# Design review: a minibinder against a rosid ADP-ribosyl cyclase/cyclic ADP-ribose hydrolase

The starting design was a helical minibinder of 78 residues: NEEIKKELAELLEKLFEEAKEEFSKDPRYKDLQEDPERFKKFLAIVAIAEFMMIILKHPELEKEAEEVLDEFIDKINQ

Its target was a rosid ADP-ribosyl cyclase/cyclic ADP-ribose hydrolase, possibly a single domain: MATISTQTSSSSSSSTSSTPQWKYDVFLSFRGEDTRNSFTDHLYFALKQKGIFTFRDEEEIETGKSISPELLKAIEESRFAIVILSKNYAASTWCLDELVKIIGCMKEVKMSVLPIFYDVDPSTVRKQMGTFAQAFAKHEEHFKDYIGKVQNWRNALREVANLKGCHVQDR

Structure prediction before any mutation:
């Protein structure tokens, strides 16, 4: 436990517990294909321009690529996560990996998570219907030797869809 | 122009107060409710997100909306 653990001294010498060290106020998780040049860009610039330090996940990555340690660290160092759940969100294994990490942070360090249901109903996401069902059919076939991973993705989606959120098309 | 900014500022404040009402009574956010500074910032982010969803439908208001957001976020960050 070198000097780096200053914020992680949870129960060693009496003292300092680990305290989250936030580099960002907000981490944005989104499917670029669906929202990058519209809602997400507008939200990002509104937040960033005004001193709300916002990490915007960059371009979508090809299927099968693991999310980087830098991305995982950015999630850990964010006070809040906004998850923009749109039509093709679950088609991206990169987005699903981000979501699993975000849900983990919500449970472990009480990160606050805001789902935004963009043109999708919360029940469609929670029950994984429509394009979400189509995405998981493909994942179950493609990752049939790793079904536990696909189940983790499904569980994370269910959990985030059970949070209170913002609905674009709810009315 | 100045009337438009006043109306947008009132809209943004209304969205913030509505978010406060909704999230204050939701038990899924109990830990957040007990941290006033964190809760205030979270509610501001909710209001901004809802505001931007509306502004997307009215691109002619984008410049005034940016100015209103500047002032709102400055208040939140004090």
């Amino acid at each position: 436990m070198a000097t780096i653990s200053t914020q992680t001294s949870s129960s060693s010498s009496s003292s300092t517990s680990s305290t989250p060290q936030w580099k960002y106020d907000v981490f944005l998780s989104f499917r670029g294909e669906d929202t990058r040049n519209s809602f997400t860009d507008h939200l990002y610039f509104a937040l960033k321009q005004k001193g709300i330090f916002t990490f915007r996940d960059e371009e979508e990555i090809e299927t099968g690529k693991s999310i980087s340690p830098e991305l995982l660290k950015a999630i850990e160092e964010s006070r809040f996560a906004i998850v923009i759940l749109s039509k093709n969100y679950a088609a991206s294994t990169w987005c699903l990996d981000e979501l699993v990490k975000i849900i983990g942070c919500m449970k472990e360090v009480k990160m606050s998570v805001l789902p935004i249901f963009y043109d999708v109903d919360p029940s469609t996401v929670r029950k994984q219907m429509g394009t979400f069902a189509q995405a998981f059919a493909k994942h179950e076939e493609h990752f049939k030797d790793y079904i536990g991973k696909v189940q983790n993705w499904r569980n994370a989606l269910r959990e985030v869809a059970n949070l209170k959120g913002c609905h674009v098309q709810d009315r | 122009n100045e009337e438009i900014k006043k109306e947008l500022a009132e809209l943004l404040e209304k969205l913030f107060e509505e978010a406060k009402e909704e999230f204050s009574k939701d038990p899924r956010y109990k830990d957040l409710q007990e941290d006033p500074e964190r809760f205030k910032k979270f509610l501001a982010i909710v209001a901004i997100a809802e505001f931007m969803m509306i502004i997307l439908k009215h691109p002619e208001l984008e410049k005034e909306a940016e100015e209103v957001l500047d002032e709102f976020i400055d208040k939140i960050n004090q």

Nothing was measured; all structures and binding outcomes were computational predictions.

The binder's third helix lay along a largely hydrophobic target surface that included Phe39, Phe80 and Leu114. Its first helix and following loop gathered around target Lys164, while its fourth helix met target Lys50. Below, substituted residues belong to the binder and their contact partners to the target.

Step 1. Phe23Tyr, Arg38Gln and Met52Leu changed contacts with target Lys164, Phe80/Lys110/Ser112 and His42/Ala46, respectively. In their presence, predicted binding appeared greatly diminished. The binder shifted, Tyr23 and Gln38 had no lasting partners, and Leu52 met Phe39. Lost hydrogen bonds from the binder's loop to the target backbone may have contributed.

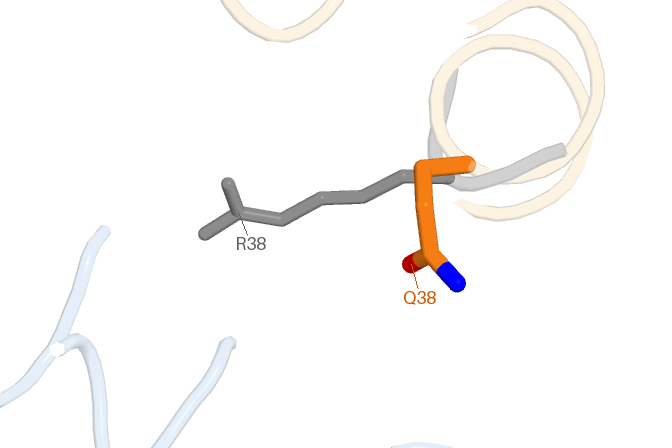
Arg38Gln, with the old binder overlaid on the new pose: old side chain gray, new orange, and target residues, blue elsewhere, too distant to draw. Here and below, any dashes link polar atoms that lie close in one sampled model; the text follows the consensus of the predictions, so the two can differ.

Step 2. Glu50Leu, Met52Gly and Met53Tyr replaced third-helix residues resting on target Cys166, His42/Ala46 and Phe39/Val168. This variant was predicted to engage about as strongly as the starting design, which was kept. Leu50 and Gly52 offered little contact, but Tyr53 lay against Val168 and hydrogen-bonded to the Gln169 backbone, perhaps compensating.

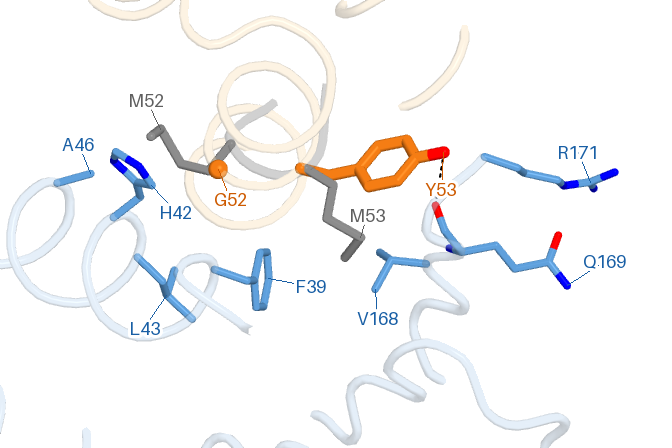
Met53Tyr and Met52Gly with target Phe39, His42, Val168 and Gln169.

Step 3. Consider Arg38Gln and Met52Leu again, now with Leu56Glu, which replaced a leucine touching target Phe39 and His42. Together they badly hurt predicted binding. No reliable placement emerged, so contacts could not explain the loss.

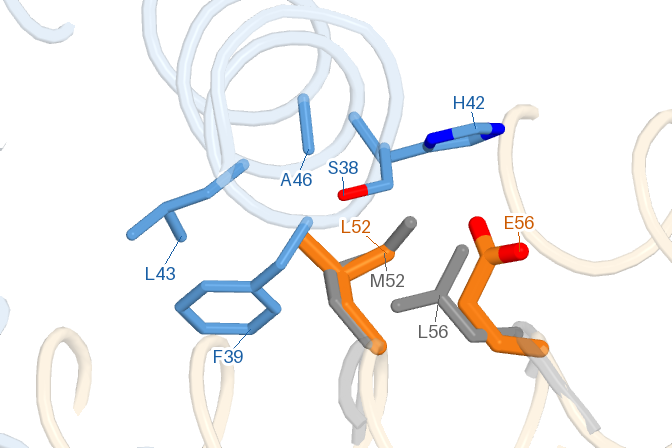
Leu56Glu and Met52Leu overlaid on the earlier pose, with target Phe39, His42 and Ala46.

Step 4. Asp26Trp and Met53Ser altered contacts with target Lys164 and Phe39/Val168, while Asn77Tyr replaced a residue grazing Lys50 and Gly51. The computed outcome was a large loss of binding. The binder's position was uncertain; added bulk or lost hydrophobic contact might have been responsible.

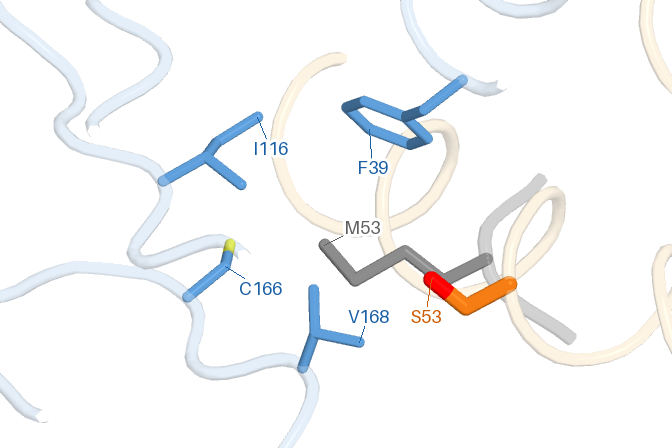
Met53Ser overlaid on the earlier pose, with target Phe39, Ile116, Cys166 and Val168.

Step 5. Arg38Gln and Met52Leu returned with Ile73Met, at a fourth-helix position against target Lys50. Predicted binding moved sharply downward. In a different pose, Gln38 grazed Asp25, Leu52 met Phe39, and Met73 touched Ala46 and Lys50. The recurring pair looked suspect, though neither member had been isolated.

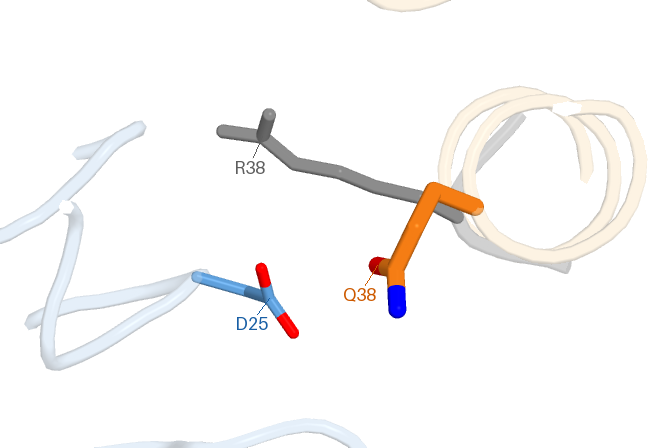
Arg38Gln near target Asp25, with the old binder overlaid on the new pose.

Step 6. Asp31Thr removed a salt bridge to target Lys110, while Glu50Asp and Met53Tyr changed the Cys166 and Phe39/Val168 contacts. If adopted, they were expected roughly to match the best design so far, and they were set aside. The binder sat differently, with Asp50 salt-bridged to Lys50 and Tyr53 against Asp25, so the tie said little about the original interface.

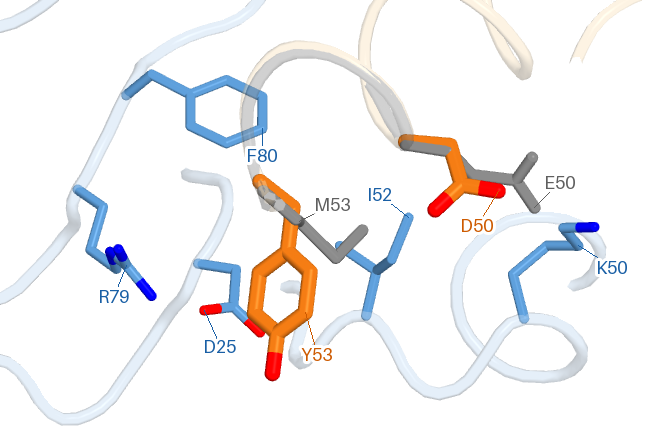
Met53Tyr and Glu50Asp near target Asp25 and Lys50, with the old binder overlaid on the new pose.

Step 7. Lys41Leu replaced a lysine paired with target Asp25 and touching Phe80, Leu56Glu altered the Phe39/His42 contact, and Glu66Lys reversed a charge near Gln49 and Lys50. With these present, modelled binding appeared much weaker. No dependable pose resulted, though losing the Asp25 salt bridge was a plausible cost.

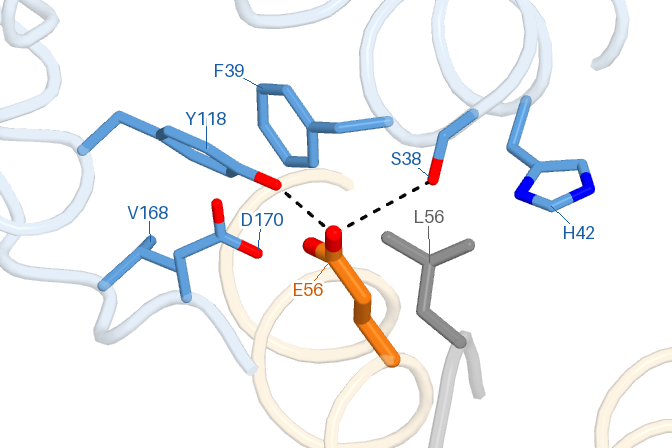
Leu56Glu with target Phe39, His42 and Tyr118.

Step 8. Arg28Asp replaced a loop residue hydrogen-bonded to the target's Asn162 backbone; Met53Arg and Ile73Glu put charges at the Phe39/Val168 and Lys50 contacts. The variant was predicted to engage less strongly than the best design so far. The binder shifted, bringing Asp28 to His42, Arg53 to Asp25 and Glu73 to Gly165, possibly because the new charges suited the original surfaces poorly.

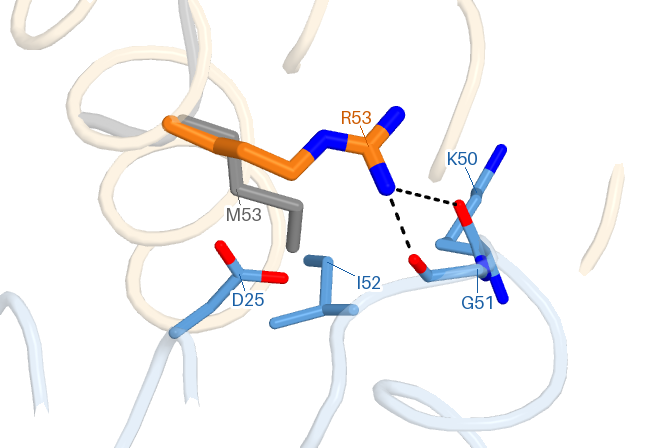
Met53Arg near target Asp25, Lys50, Gly51 and Ile52, with the old binder overlaid on the new pose.

Step 9. Next came Phe42Tyr, Ile48Glu and Ile73Glu, at residues lying against target Phe80/Ser112/Leu114, Leu47 and Lys50. They severely hurt predicted binding. No placement was trustworthy, but burying polar groups at formerly hydrophobic contacts may have been costly.

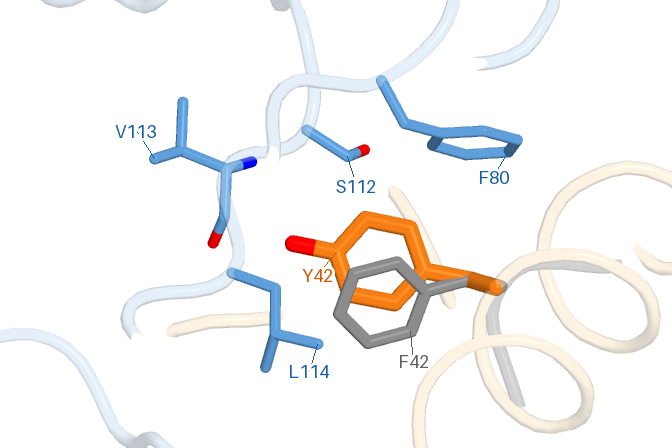
Phe42Tyr overlaid on the earlier pose, with target Phe80, Ser112, Val113 and Leu114.

Step 10. Glu22Asn and Phe23Pro removed a salt bridge and packing at target Lys164, while Glu50Leu changed the Cys166 contact. The outcome was a predicted loss of binding. Leu50 still touched Cys166, but Asn22 and Pro23 held no partner, and the neighboring loop's hydrogen bonds rearranged. Proline may have disturbed the first helix.

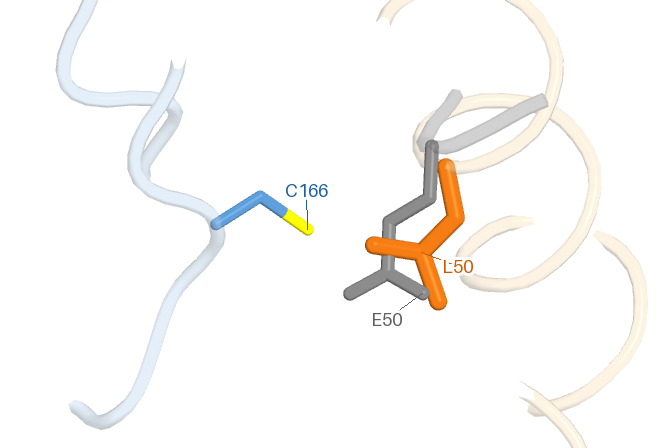
Glu50Leu with target Cys166.

Step 11. Val46Ala trimmed a side chain against target Leu114, Leu56Glu changed the Phe39/His42 contact, and Leu69Ile altered a residue grazing Ala46 and Lys50. Predicted binding moved sharply upward, making this the best design so far. Binder Ala46 still touched Leu114, and Glu56 hydrogen-bonded to Tyr118. Binder Ala49 gained target Ile116, and Met52 gained Phe39 and Leu43. The smaller alanine may have let the helix settle closer. No substitution was isolated, however, and Leu56Glu had also accompanied large losses.

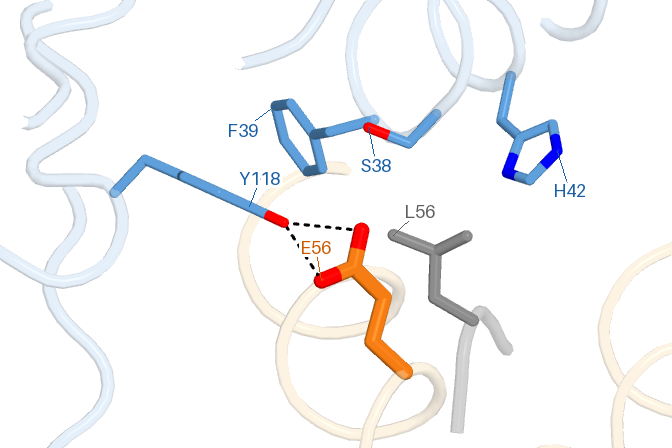
Leu56Glu with target Ser38, Phe39, His42 and Tyr118.

Step 12. Phe23Tyr, Arg38Gln and Ile73Leu were added to that design. Phe23 had touched target Leu114 and Lys164, and Ile73 had touched Lys50; Arg38 had hydrogen-bonded to Ser112 and the Arg79 backbone, close to Arg79's positive charge. With these adopted, the best design so far was expected to be outperformed, and all were carried forward. Tyr23 hydrogen-bonded to the Lys164 backbone, Gln38 rested on Phe80, and Leu73 retained Lys50. The new hydroxyl and reduced repulsion may have helped. Step 1 had shared two of these substitutions, suggesting that context mattered.

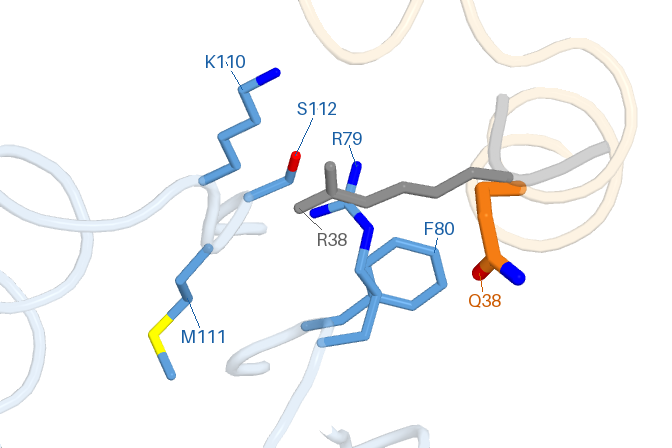
Arg38Gln with target Arg79, Phe80, Lys110 and Ser112.

Step 13. Gln38Glu changed the target Phe80 contact, Glu56Ala removed the Tyr118 hydrogen bond, and Glu66Lys altered a residue skimming His42. In their presence, predicted binding appeared essentially unaffected, and the step 12 design stayed. Glu38 lay near the like-charged Asp25, Ala56 lost steady contact, and Lys66 remained peripheral. The Tyr118 bond therefore seemed dispensable here.

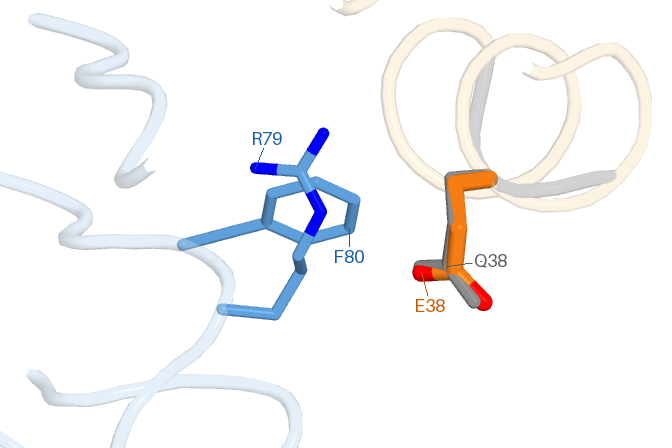
Gln38Glu with target Arg79 and Phe80.

Step 14. Phe42Ile removed a ring lying on target Phe80 and Ser112 through Leu114, Ala49Tyr enlarged the residue facing Ile116, and Glu66Leu changed one near His42. The variant was predicted to engage far less strongly than the best design so far. The binder moved, taking Ile42 to Phe39/His42 and Tyr49 to Val26/Phe80, with Leu66 free. Tyrosine probably did not fit where alanine had.

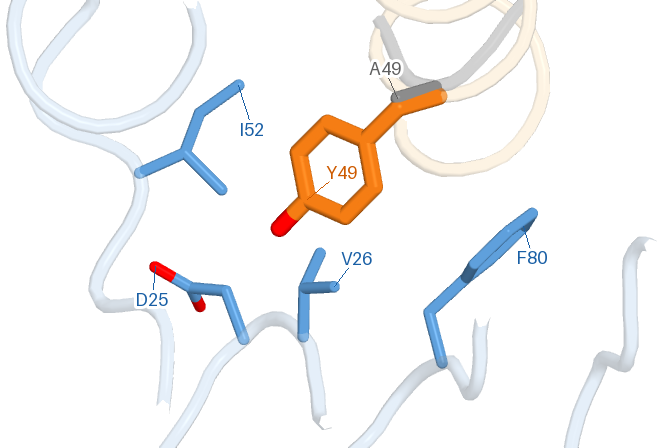
Ala49Tyr near target Val26 and Phe80, with the old binder overlaid on the new pose.

Step 15. Take Tyr23Glu, Ile45Met and Glu56Leu, at residues contacting target Lys164, Leu47/Phe80/Ile82 and Phe39/Tyr118. They greatly hurt modelled binding. In a different pose, Glu23 grazed Lys50, Met45 met Leu114, Ile116 and Cys166, and Leu56 met Arg79. Losing the aromatic contact or isoleucine's branched shape may have unseated the binder.

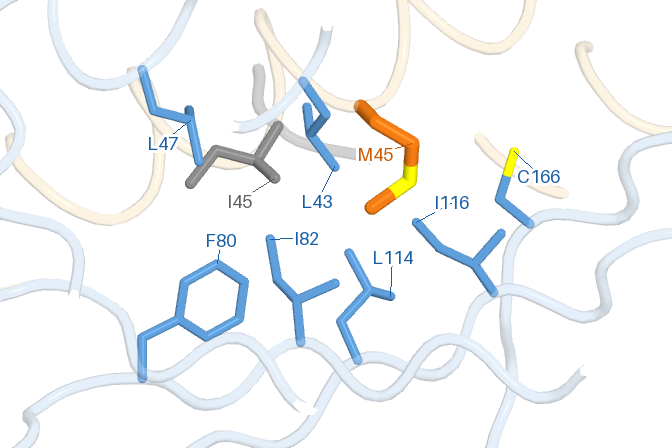
Ile45Met with target Leu47, Phe80, Ile82, Leu114, Ile116 and Cys166.

Step 16. Tyr29Arg replaced a loop residue hydrogen-bonded to the target's Val113 backbone; Met52Leu and Leu73Met changed contacts with Phe39/His42/Leu43 and Lys50. The outcome was a large predicted loss of binding, with no credible pose to explain it. Every Met52Leu variant had fared badly while glycine had been tolerated, hinting that leucine's branching was awkward there.

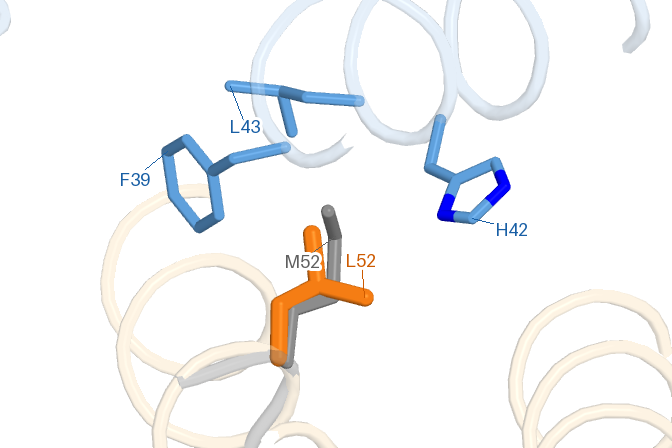
Met52Leu overlaid on the earlier pose, with target Phe39, His42 and Leu43.

Step 17. Leu32Lys, Ala49Gly and Met52Ile altered residues against target Phe80, Ile116 and Phe39/His42/Leu43. The direction of predicted binding was steeply downward. The binder shifted, with its Lys32 on His42, its Ile52 on Phe80 and its Gly49 making only faint contact. Added charge, a more flexible helix or branching could each have contributed.

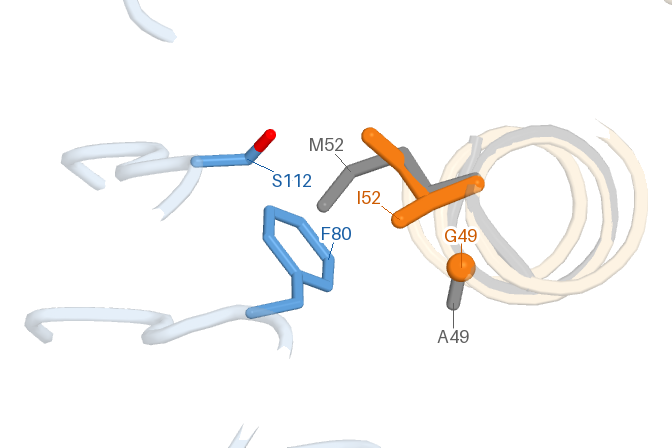
Met52Ile and Ala49Gly near target Phe80 and Ser112, with the old binder overlaid on the new pose.

The best design overall came from step 12: NEEIKKELAELLEKLFEEAKEEYSKDPRYKDLQEDPEQFKKFLAIAAIAEFMMIIEKHPELEKEAEEVIDEFLDKINQ

It carried Phe23Tyr, Arg38Gln, Val46Ala, Leu56Glu, Leu69Ile and Ile73Leu. Its interface was confidently modelled, and its predicted binding was far better than the starting design's.

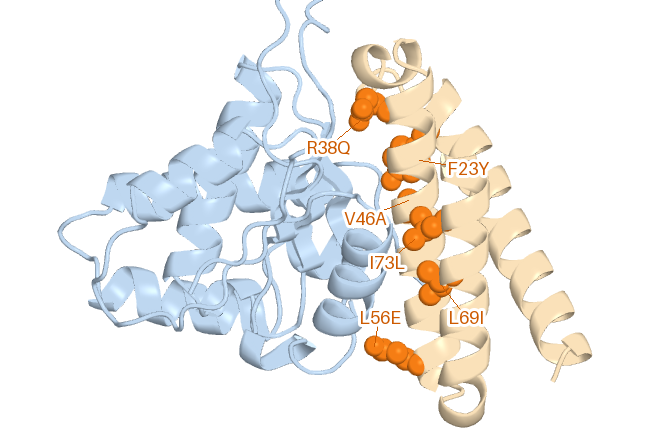
The final complex, with the target pale blue, the binder pale orange and substituted side chains as orange spheres.

The predictions favored a hydrophobic face on the binder's third helix: aromatic Phe42 on target Phe80 and Leu114, Ile45 on Leu47 and Ile82, and flexible Met52 and Met53 around Phe39. Between them, small alanines at binder positions 46 and 49 suited target Leu114 and Ile116.

Around that core, they favored binder Tyr23, Arg28 and Tyr29 hydrogen-bonding to the target backbone, neutral Gln38 on Phe80, and Leu73 against Lys50. Complementary charges completed the interface, with binder Lys41 facing target Asp25, Lys57 facing Asp170, and Asp70 and Asp74 facing Lys50. Binder Glu56 reached target Tyr118 but appeared replaceable.

The predictions disfavored variants with bulk or glycine at binder position 49, branched residues at 52, replacements for Phe42, or no aromatic ring at 23. Because substitutions always came in groups, each of these preferences remained an inference.